Q: The target is a carbohydrate-binding protein from Paenibacillus.

Target sequence: MTLSGTYAGKITSPFNGVALYANNDAASFNQYYAFGTHNFSVRGASNNSSTARVDLLIGGVNAGSFYFTGTTPTVQTLTNVAHATGNQEVKLVVTTDNGSWDAYVDYIEWSQ

Starting minibinder: MITQRFDFGTRRLTIDILRADYPTREALMGEVRRQEREAPINMTPERVVLARDEAGRPVVRLVFLLKPQ

Predicted structure:
Amino acid sequence: MTLSGTYAGKITSPFNGVALYANNDAASFNQYYAFGTHNFSVRGASNNSSTARVDLLIGGVNAGSFYFTGTTPTVQTLTNVAHATGNQEVKLVVTTDNGSWDAYVDYIEWSQ
Amino acid sequence: MITQRFDFGTRRLTIDILRADYPTREALMGEVRRQEREAPINMTPERVVLARDEAGRPVVRLVFLLKPQ
């Protein structure tokens, strides 16, 4: 796992995870995919009452976005996401700083 | 059904193999061995346990720790 961006860091509240604040803060890891379509779920939260957007990039290609409103953690799901197979970087990134920036991310999960 | 989760806080990958999808113990253990063989080289095996998913369904759960950089 790699944390990138100026303010990306580990957190222990609201859960044990990472914070992605702005300016392309990201958390990433490498994953092998034998199949090119999965459902993806992310558990996360905003750090405020506004909505944070977290983009999913697989192999550098935007596969969709997760939206977290308010500070109560939720699980958000993208269904039937097509993506490249083989060894791919899986990256969650915050690219928009609109006052609803700070996203907290617990885990990412995929199934087919 | 196989569900995989990467936990950013613990740096663990979990692989849940839904027991209901495997009609024999042999088939289930074959899938467990396959997942162990195909595990990424940057992951360290930690444990294999019988567990239940969030819906309460029995799974075999493989847990791996991402190696330090």
């Amino acid at each position: 796992m790699t944390l990138s961006g100026t303010y990306a860091g580990k957190i222990t509240s609201p859960f044990n995870g990472v914070a992605l604040y702005a300016n392309n803060d990201a958390a990433s890891f490498n994953q092998y995919y034998a199949f090119g379509t999965h459902n993806f779920s992310v558990r996360g939260a905003s750090n405020n009452s506004s909505t944070a957007r977290v983009d999913l990039l697989i192999g550098g290609v935007n596969a969709g976005s997760f939206y977290f409103t308010g500070t109560t953690p939720t699980v958000q799901t993208l269904t039937n996401v097509a993506h490249a197979t083989g060894n791919q970087e899986v990256k969650l990134v915050v690219t928009t700083d609109n006052g609803s920036w700070d996203a907290y991310v617990d885990y990412i999960e995929w199934s087919q | 059904m196989i569900t995989q989760r990467f936990d950013f806080g613990t740096r663990r990958l979990t692989i849940d193999i839904l027991r209901a999808d495997y009609p024999t113990r042999e088939a289930l253990m074959g899938e467990v061995r396959r997942q162990e063989r195909e595990a990424p080289i940057n992951m360290t095996p930690e444990r294999v346990v019988l567990a239940r998913d969030e819906a309460g369904r029995p799974v075999v759960r493989l847990v791996f720790l991402l190696k330090p950089q």

A: All structures and effects on binding here are computed, not measured.

Q: Is complex formation predicted to be favoured or disfavoured by the binder mutations Phe8Val and Leu66Gly?

A: Strongly disfavoured. Phe8, in a binder loop, nestles among the target's Met1, Val18, Ala27, Phe29, Leu92, Val105, Tyr107 and Ile108. Valine keeps the backbone hydrogen bond to target Asp106 but, of that group, reaches only Met1 and Val18. In the binder's fourth strand, Gly66 gives up leucine's contact with target Met1. Both mutations remove hydrophobic contact, and this candidate cannot apportion the blame.

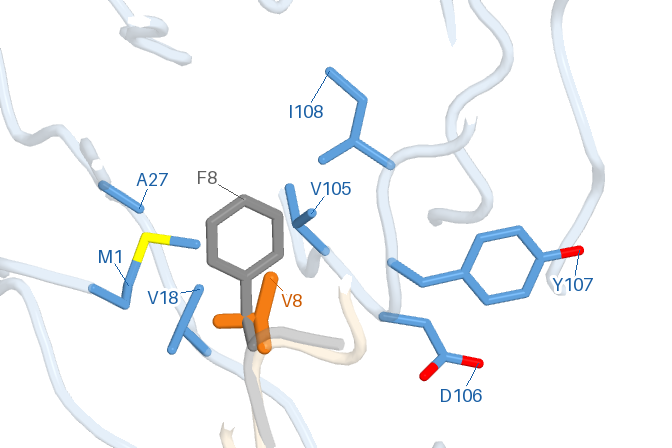
Phe8Val is shown with the old side chain in gray, the new one in orange, and target residues including Met1, Val18 and Ile108 in blue. Here and below, any dashes link polar atoms that lie close in one sampled model; the text counts only contacts that most of the models share.

Q: Would you label Phe6Leu with Leu13Ala a gain, a loss or neutral for binding?

A: A predicted loss. Phe6, in the binder's first strand, lies against target Met1, Phe29 and Trp110. Leucine keeps only Phe29 and the backbone hydrogen bond to target Ile108. Ala13, in the second strand, loses leucine's contact with Trp110, and binder Arg11 and Leu66 also part from target Met1. The smaller side chains probably cover this hydrophobic surface less well.

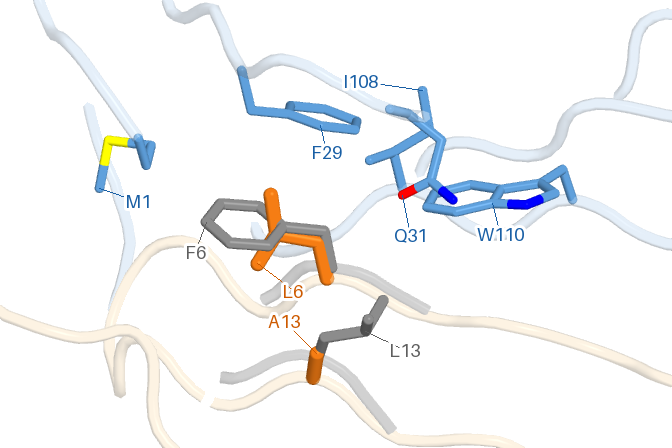
Phe6Leu and Leu13Ala are shown with target Met1, Phe29, Ile108 and Trp110.

Q: Does Phe8Glu leave binding intact?

A: No, it is predicted to impair binding severely. The model finds no reliable placement for the binder, so there are no new contacts to describe. Burying a carboxylate in the greasy pocket that holds the phenyl ring would presumably be very costly.

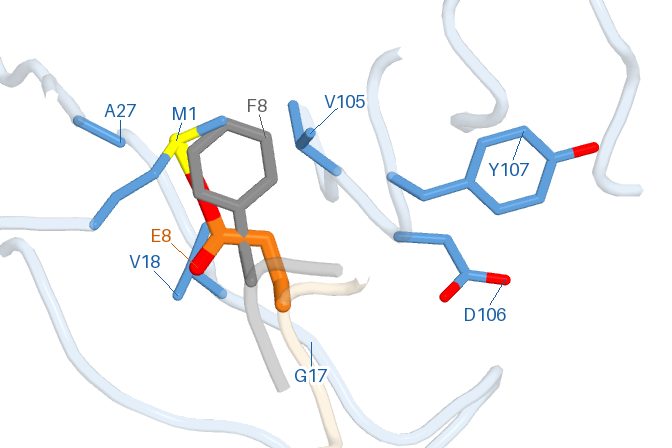
Phe8Glu is shown with target Met1, Val18, Val105 and Tyr107.

Q: How would you rate Arg5Glu as a modification to the binder?

A: Most likely very harmful, going by the prediction. Arg5, in the first strand, rests against target Tyr107 and Glu109 and forms a salt bridge with the latter. Glutamate touches both but puts a negative charge beside Glu109. Losing the salt bridge is the likely cause, perhaps compounded by repulsion.

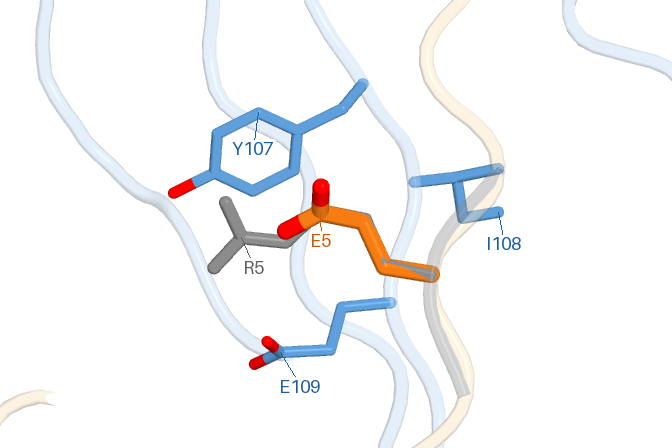
Arg5Glu is shown with target Tyr107, Ile108 and Glu109.

Q: Do Phe8Tyr and Gly9Ala favour or disfavour complex formation?

A: Neither; predicted formation is about the same. Tyrosine keeps all of phenylalanine's contacts, suggesting that the pocket accepts an aromatic ring with a hydroxyl. Next along the loop, Gly9 only grazes target Asn16, Gly17 and Asp106, while alanine settles against Asn16. The starting design remains the current lead.

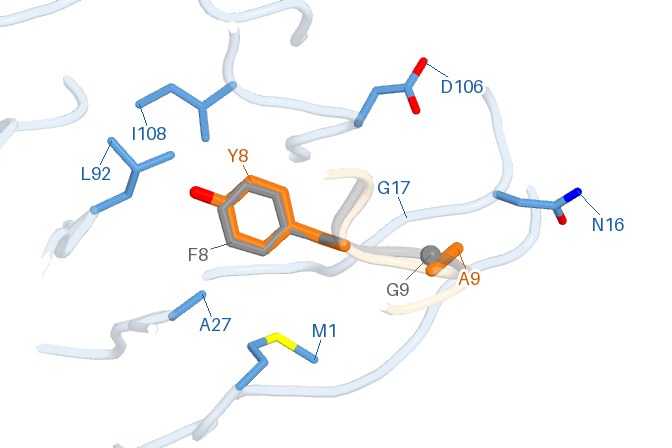
Phe8Tyr and Gly9Ala are shown with target Asn16, Ala27, Leu92 and Ile108.

Q: Is Phe8Val on its own a gain, a loss or neutral?

A: A large predicted loss. Valine again touches target Met1, Val18 and Asp106 but misses the rest of the pocket. With binder Leu66 in place, this mutation alone is enough to do the damage. Being hydrophobic seems insufficient here without the bulk to fill the space.

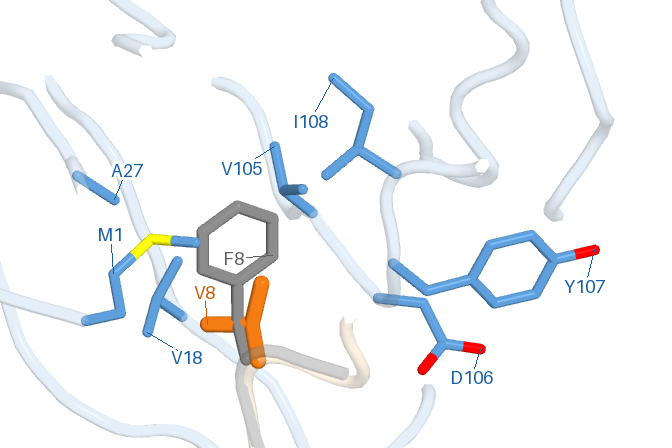
Phe8Val is shown with target Met1, Val18, Ala27 and Val105.

Q: Does binding stay intact with Leu13Tyr and Glu54Leu?

A: No, the pair is predicted to impair it. Tyr13 keeps leucine's contact with target Trp110 and adds a hydrogen bond to target Gln31. Position 54, in a loop, only brushes target Tyr107 with either side chain. These contacts do not explain the decline.

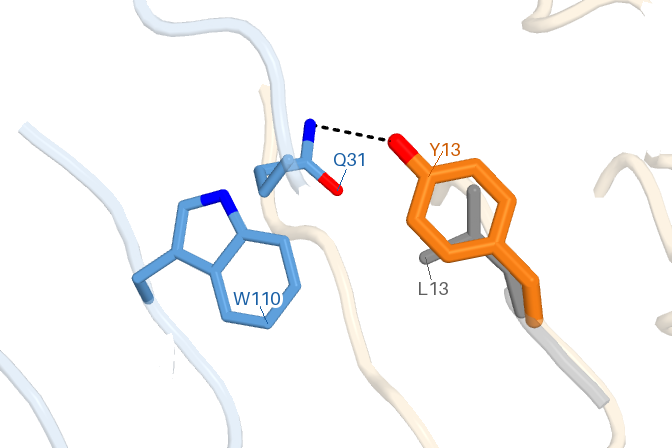
Leu13Tyr is shown with target Gln31 and Trp110.

Q: How does Met1Glu in the binder rate?

A: Neutral, most likely, as modelled. The binder's terminal methionine just skims target Gln112, and glutamate makes no lasting contact, so there seems to be little to lose.

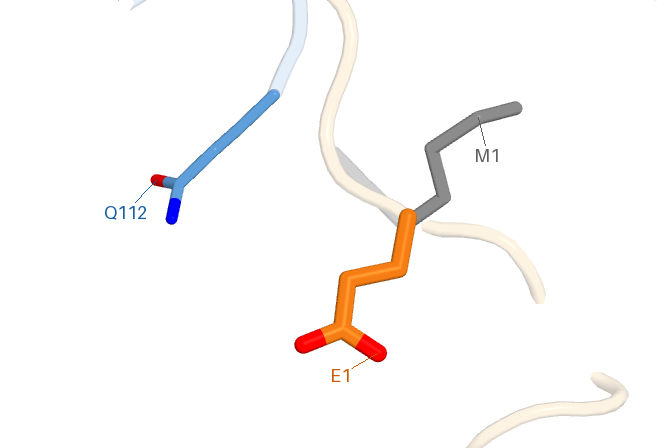
The binder's Met1Glu is shown with target Gln112.

Q: Is complex formation favoured or disfavoured by Phe6Trp?

A: Neither, according to the prediction. Tryptophan retains the contacts with target Met1, Phe29 and Trp110, and the backbone bond to Ile108. The larger ring apparently fits but finds no new partner, and the current lead keeps Phe6.

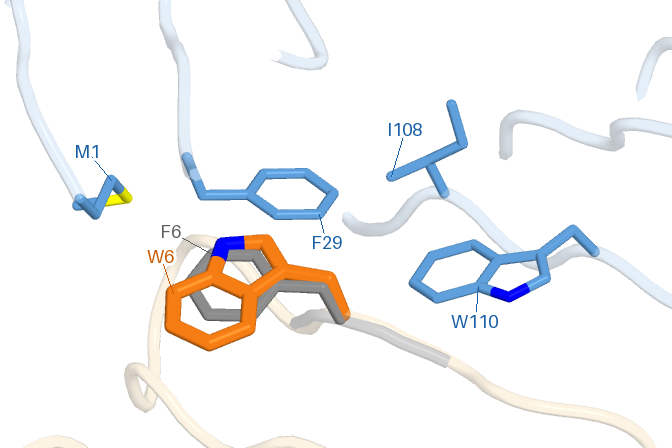
Phe6Trp is shown with target Met1, Phe29, Ile108 and Trp110.

Q: Which label suits Arg5Tyr: gain, loss or neutral?

A: Loss, and the predicted drop is large. Tyrosine still touches target Glu109, but the salt bridge and the contact with target Tyr107 are gone. Since an uncharged replacement also fares badly, arginine's positive charge probably contributes in its own right.

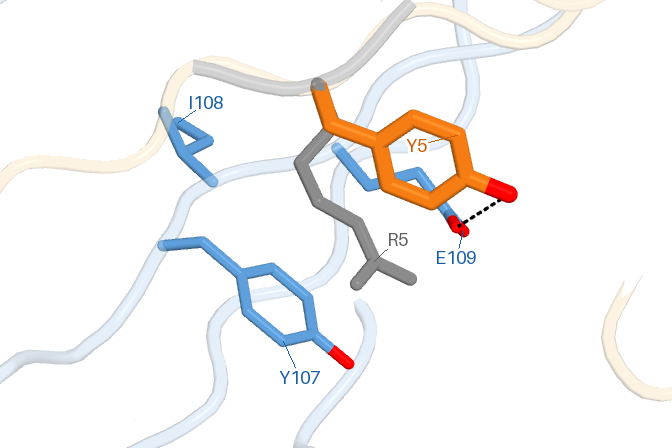
Arg5Tyr is shown with target Tyr107, Ile108 and Glu109.

Q: Do Asp7Ser and Ile41Asp leave binding intact?

A: Yes, and they are predicted to improve it. Asp7, in the first strand, holds a negative charge near target Asp106. Serine removes that charge and only lightly touches Asp106 and Tyr107. Loop position 41 has no persistent target contact before or after. Relief of repulsion is a plausible explanation, though neither mutation is tested alone. Both enter the current lead.

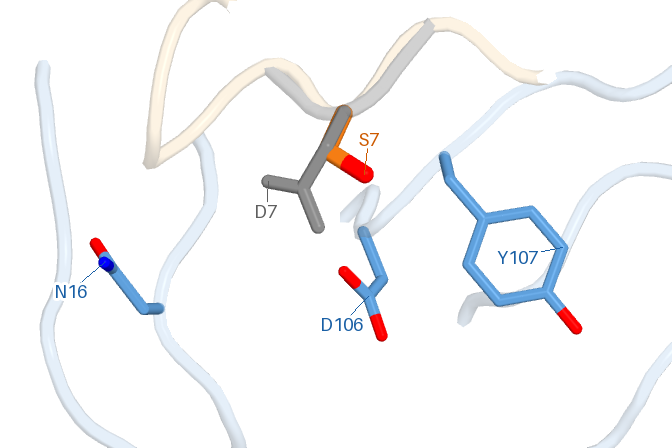
Asp7Ser is shown with target Asn16, Asp106 and Tyr107.

Q: What rating would you give Met43Phe?

A: Beneficial, most likely, on the prediction. Met43, in the third strand, makes no lasting contact, and phenylalanine only grazes target Asn30 and Gln31. Elsewhere, binder Asn42 gains a hydrogen bond to the backbone of Asn30, and binder Arg5 gains one to target Tyr107. The benefit may be indirect, with the ring helping to position its neighbours. Phe43 joins the current lead.

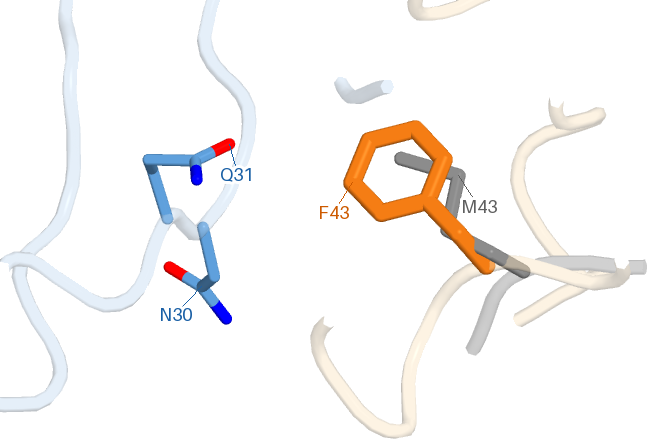
Met43Phe is shown with target Asn30 and Gln31.

Q: Does Phe6Met favour or disfavour the complex?

A: It is predicted to disfavour it. Methionine keeps target Phe29, Trp110 and the backbone bond to Ile108, but misses target Met1. Binder Arg11 also loses that residue, and binder Asn42 loses its bond to target Asn30. A flexible chain seems a poorer support here than a broad ring.

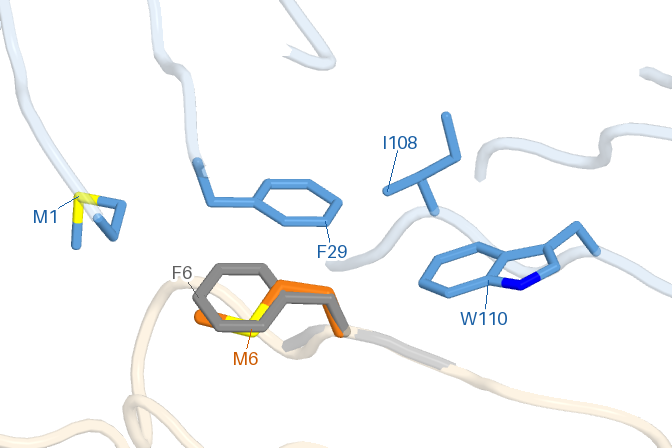
Phe6Met is shown with target Met1, Phe29, Ile108 and Trp110.

Q: Are Gln4Leu and Phe8Trp together a gain, a loss or neutral?

A: Neutral, as computed. Trp8 keeps all the pocket contacts. Leu4, in the first strand, keeps glutamine's backbone bond and contact with target Trp110 and also reaches Gln112. Binder Ile2 and Thr3 gain hydrogen bonds to target Gln112 and Ser111, respectively. However, binder Phe6 and Leu13 leave Trp110, and Arg5 loses its bond to Tyr107. These shifts may cancel, and the current lead stays as it is.

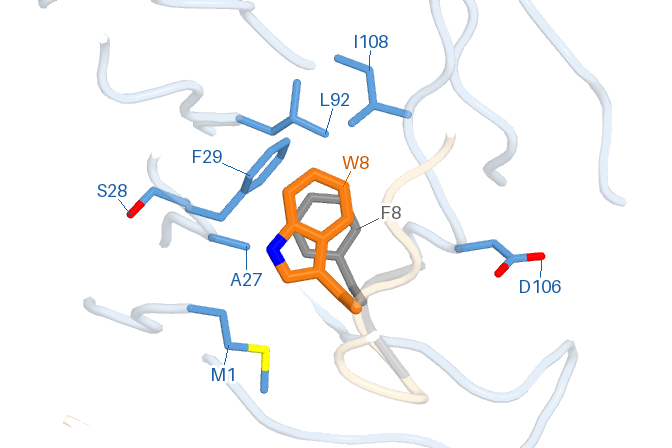
Phe8Trp is shown with target Met1, Ala27, Phe29, Leu92 and Ile108.

Q: Does Phe6Leu alone leave the current lead's binding intact?

A: No, the predicted impairment is severe. Leucine holds target Phe29 and the backbone bond but loses Met1 and Trp110. As with methionine, binder Arg11 parts from target Met1 and binder Asn42 from target Asn30. A new contact between binder Thr3 and target Ser111 does not compensate. This strengthens the case for an aromatic residue at position 6.

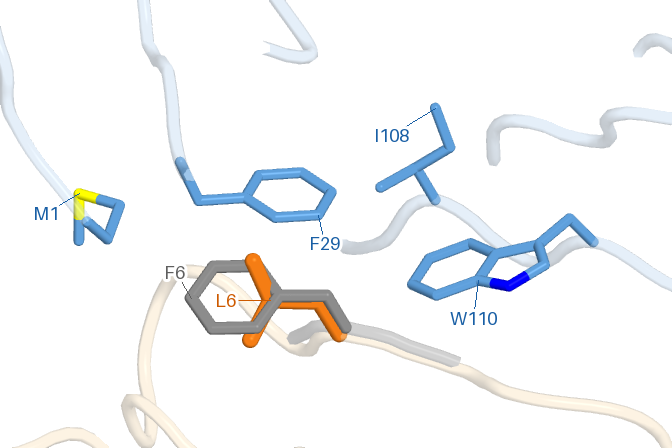
Phe6Leu is shown with target Met1, Phe29, Ile108 and Trp110.

Q: How would you rate Gln4Phe with Ala39Gln?

A: Most likely beneficial, by the model's account. Phe4 keeps the backbone bond to target Trp110 and lies against both Trp110 and Gln112. In a binder loop, Gln39 hydrogen-bonds to target Gln31, where alanine had no stable contact. Binder Glu38 meets target Tyr32, and Ile2 and Thr3 bond to target Gln112 and Ser111. Meanwhile, binder Phe6 and Leu13 leave Trp110, and Arg5 loses its bond to Tyr107.

Much of this also happens in the neutral Leu4 candidate, so the contacts near Gln31 and Tyr32 may matter, but neither mutation is isolated. Both enter the current lead.

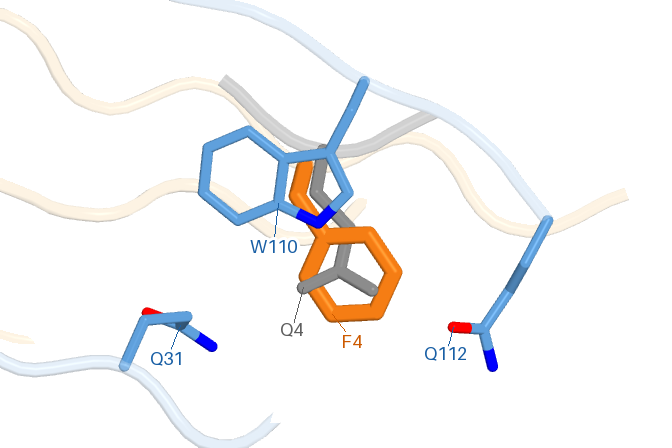
Gln4Phe is shown with target Gln31, Trp110 and Gln112.

Q: Is complex formation favoured or disfavoured by Phe4Gln and Pro40Ala?

A: Neither; it is predicted to be roughly unchanged. Gln4 gives up target Gln112 but adds a hydrogen bond to Trp110, while Ala40 loses the loop proline's contacts with target Gln31 and Tyr32. Binder Phe6 and Leu13 return to Trp110, the Ile2 and Thr3 bonds disappear, and binder Arg11 sits near the like-charged target Lys10. The first strand seems to have two comparable arrangements, so Phe4 does not look essential. The current lead keeps Phe4 and Pro40.

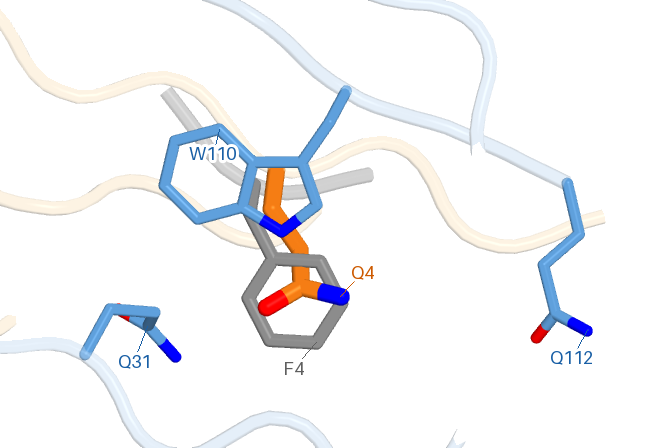
Phe4Gln is shown with target Gln31, Trp110 and Gln112.

Q: Would you label Ile2Val with Gln35Met a gain, a loss or neutral?

A: Neutral in the prediction. Position 2, in the first strand, bonds to target Gln112 through its backbone, which valine does as readily as isoleucine. Position 35, in the helix, only skims Gln112 either way. Neither mutation is kept.

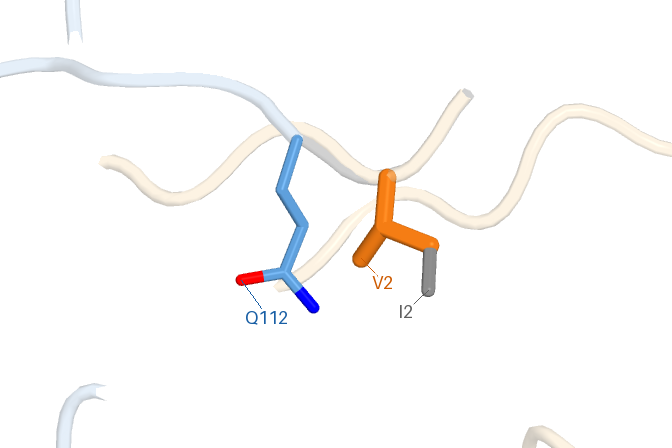
Ile2Val is shown with target Gln112.

Q: Which design is best overall?

A: The one carrying Gln4Phe, Asp7Ser, Ala39Gln, Ile41Asp and Met43Phe. It is predicted to bind far better than the starting design, and its interface is modelled with confidence.

Final sequence: MITFRFSFGTRRLTIDILRADYPTREALMGEVRRQEREQPDNFTPERVVLARDEAGRPVVRLVFLLKPQ

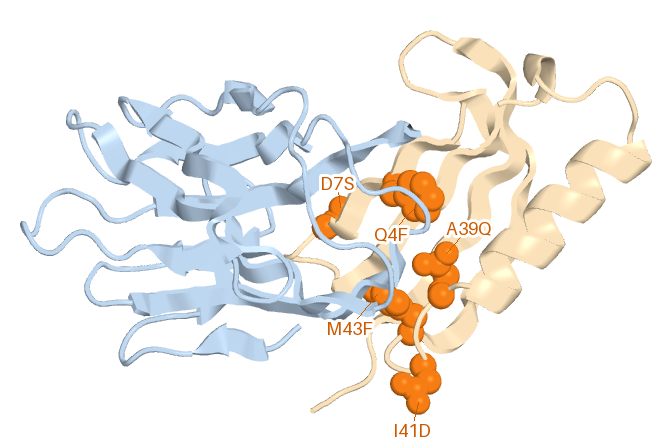
The whole final complex is shown with the target in pale blue, the binder in pale orange, and side chains that differ from the start as orange spheres.

Q: What does this target want from a binder?

A: The predictions favour a strand that pairs with the target's own, with backbone hydrogen bonds from binder positions 2, 4, 6 and 8 to target Gln112, Trp110, Ile108 and Asp106.

Position 8 needs a large aromatic side chain for the hydrophobic pocket: phenylalanine, with tyrosine and tryptophan apparently tolerated. Position 6 favours phenylalanine or tryptophan against target Met1 and Phe29, and position 5 favours arginine opposite target Glu109. Positions 1, 2 and 4 look more forgiving.

With less certainty, the predictions favour an uncharged residue at position 7, near target Asp106, and a second patch where binder residues 38 to 42 meet target Asn30, Gln31 and Tyr32, perhaps helped by Phe43. They argue against valine or glutamate at position 8, leucine or methionine at position 6, and giving up the salt bridge at position 5.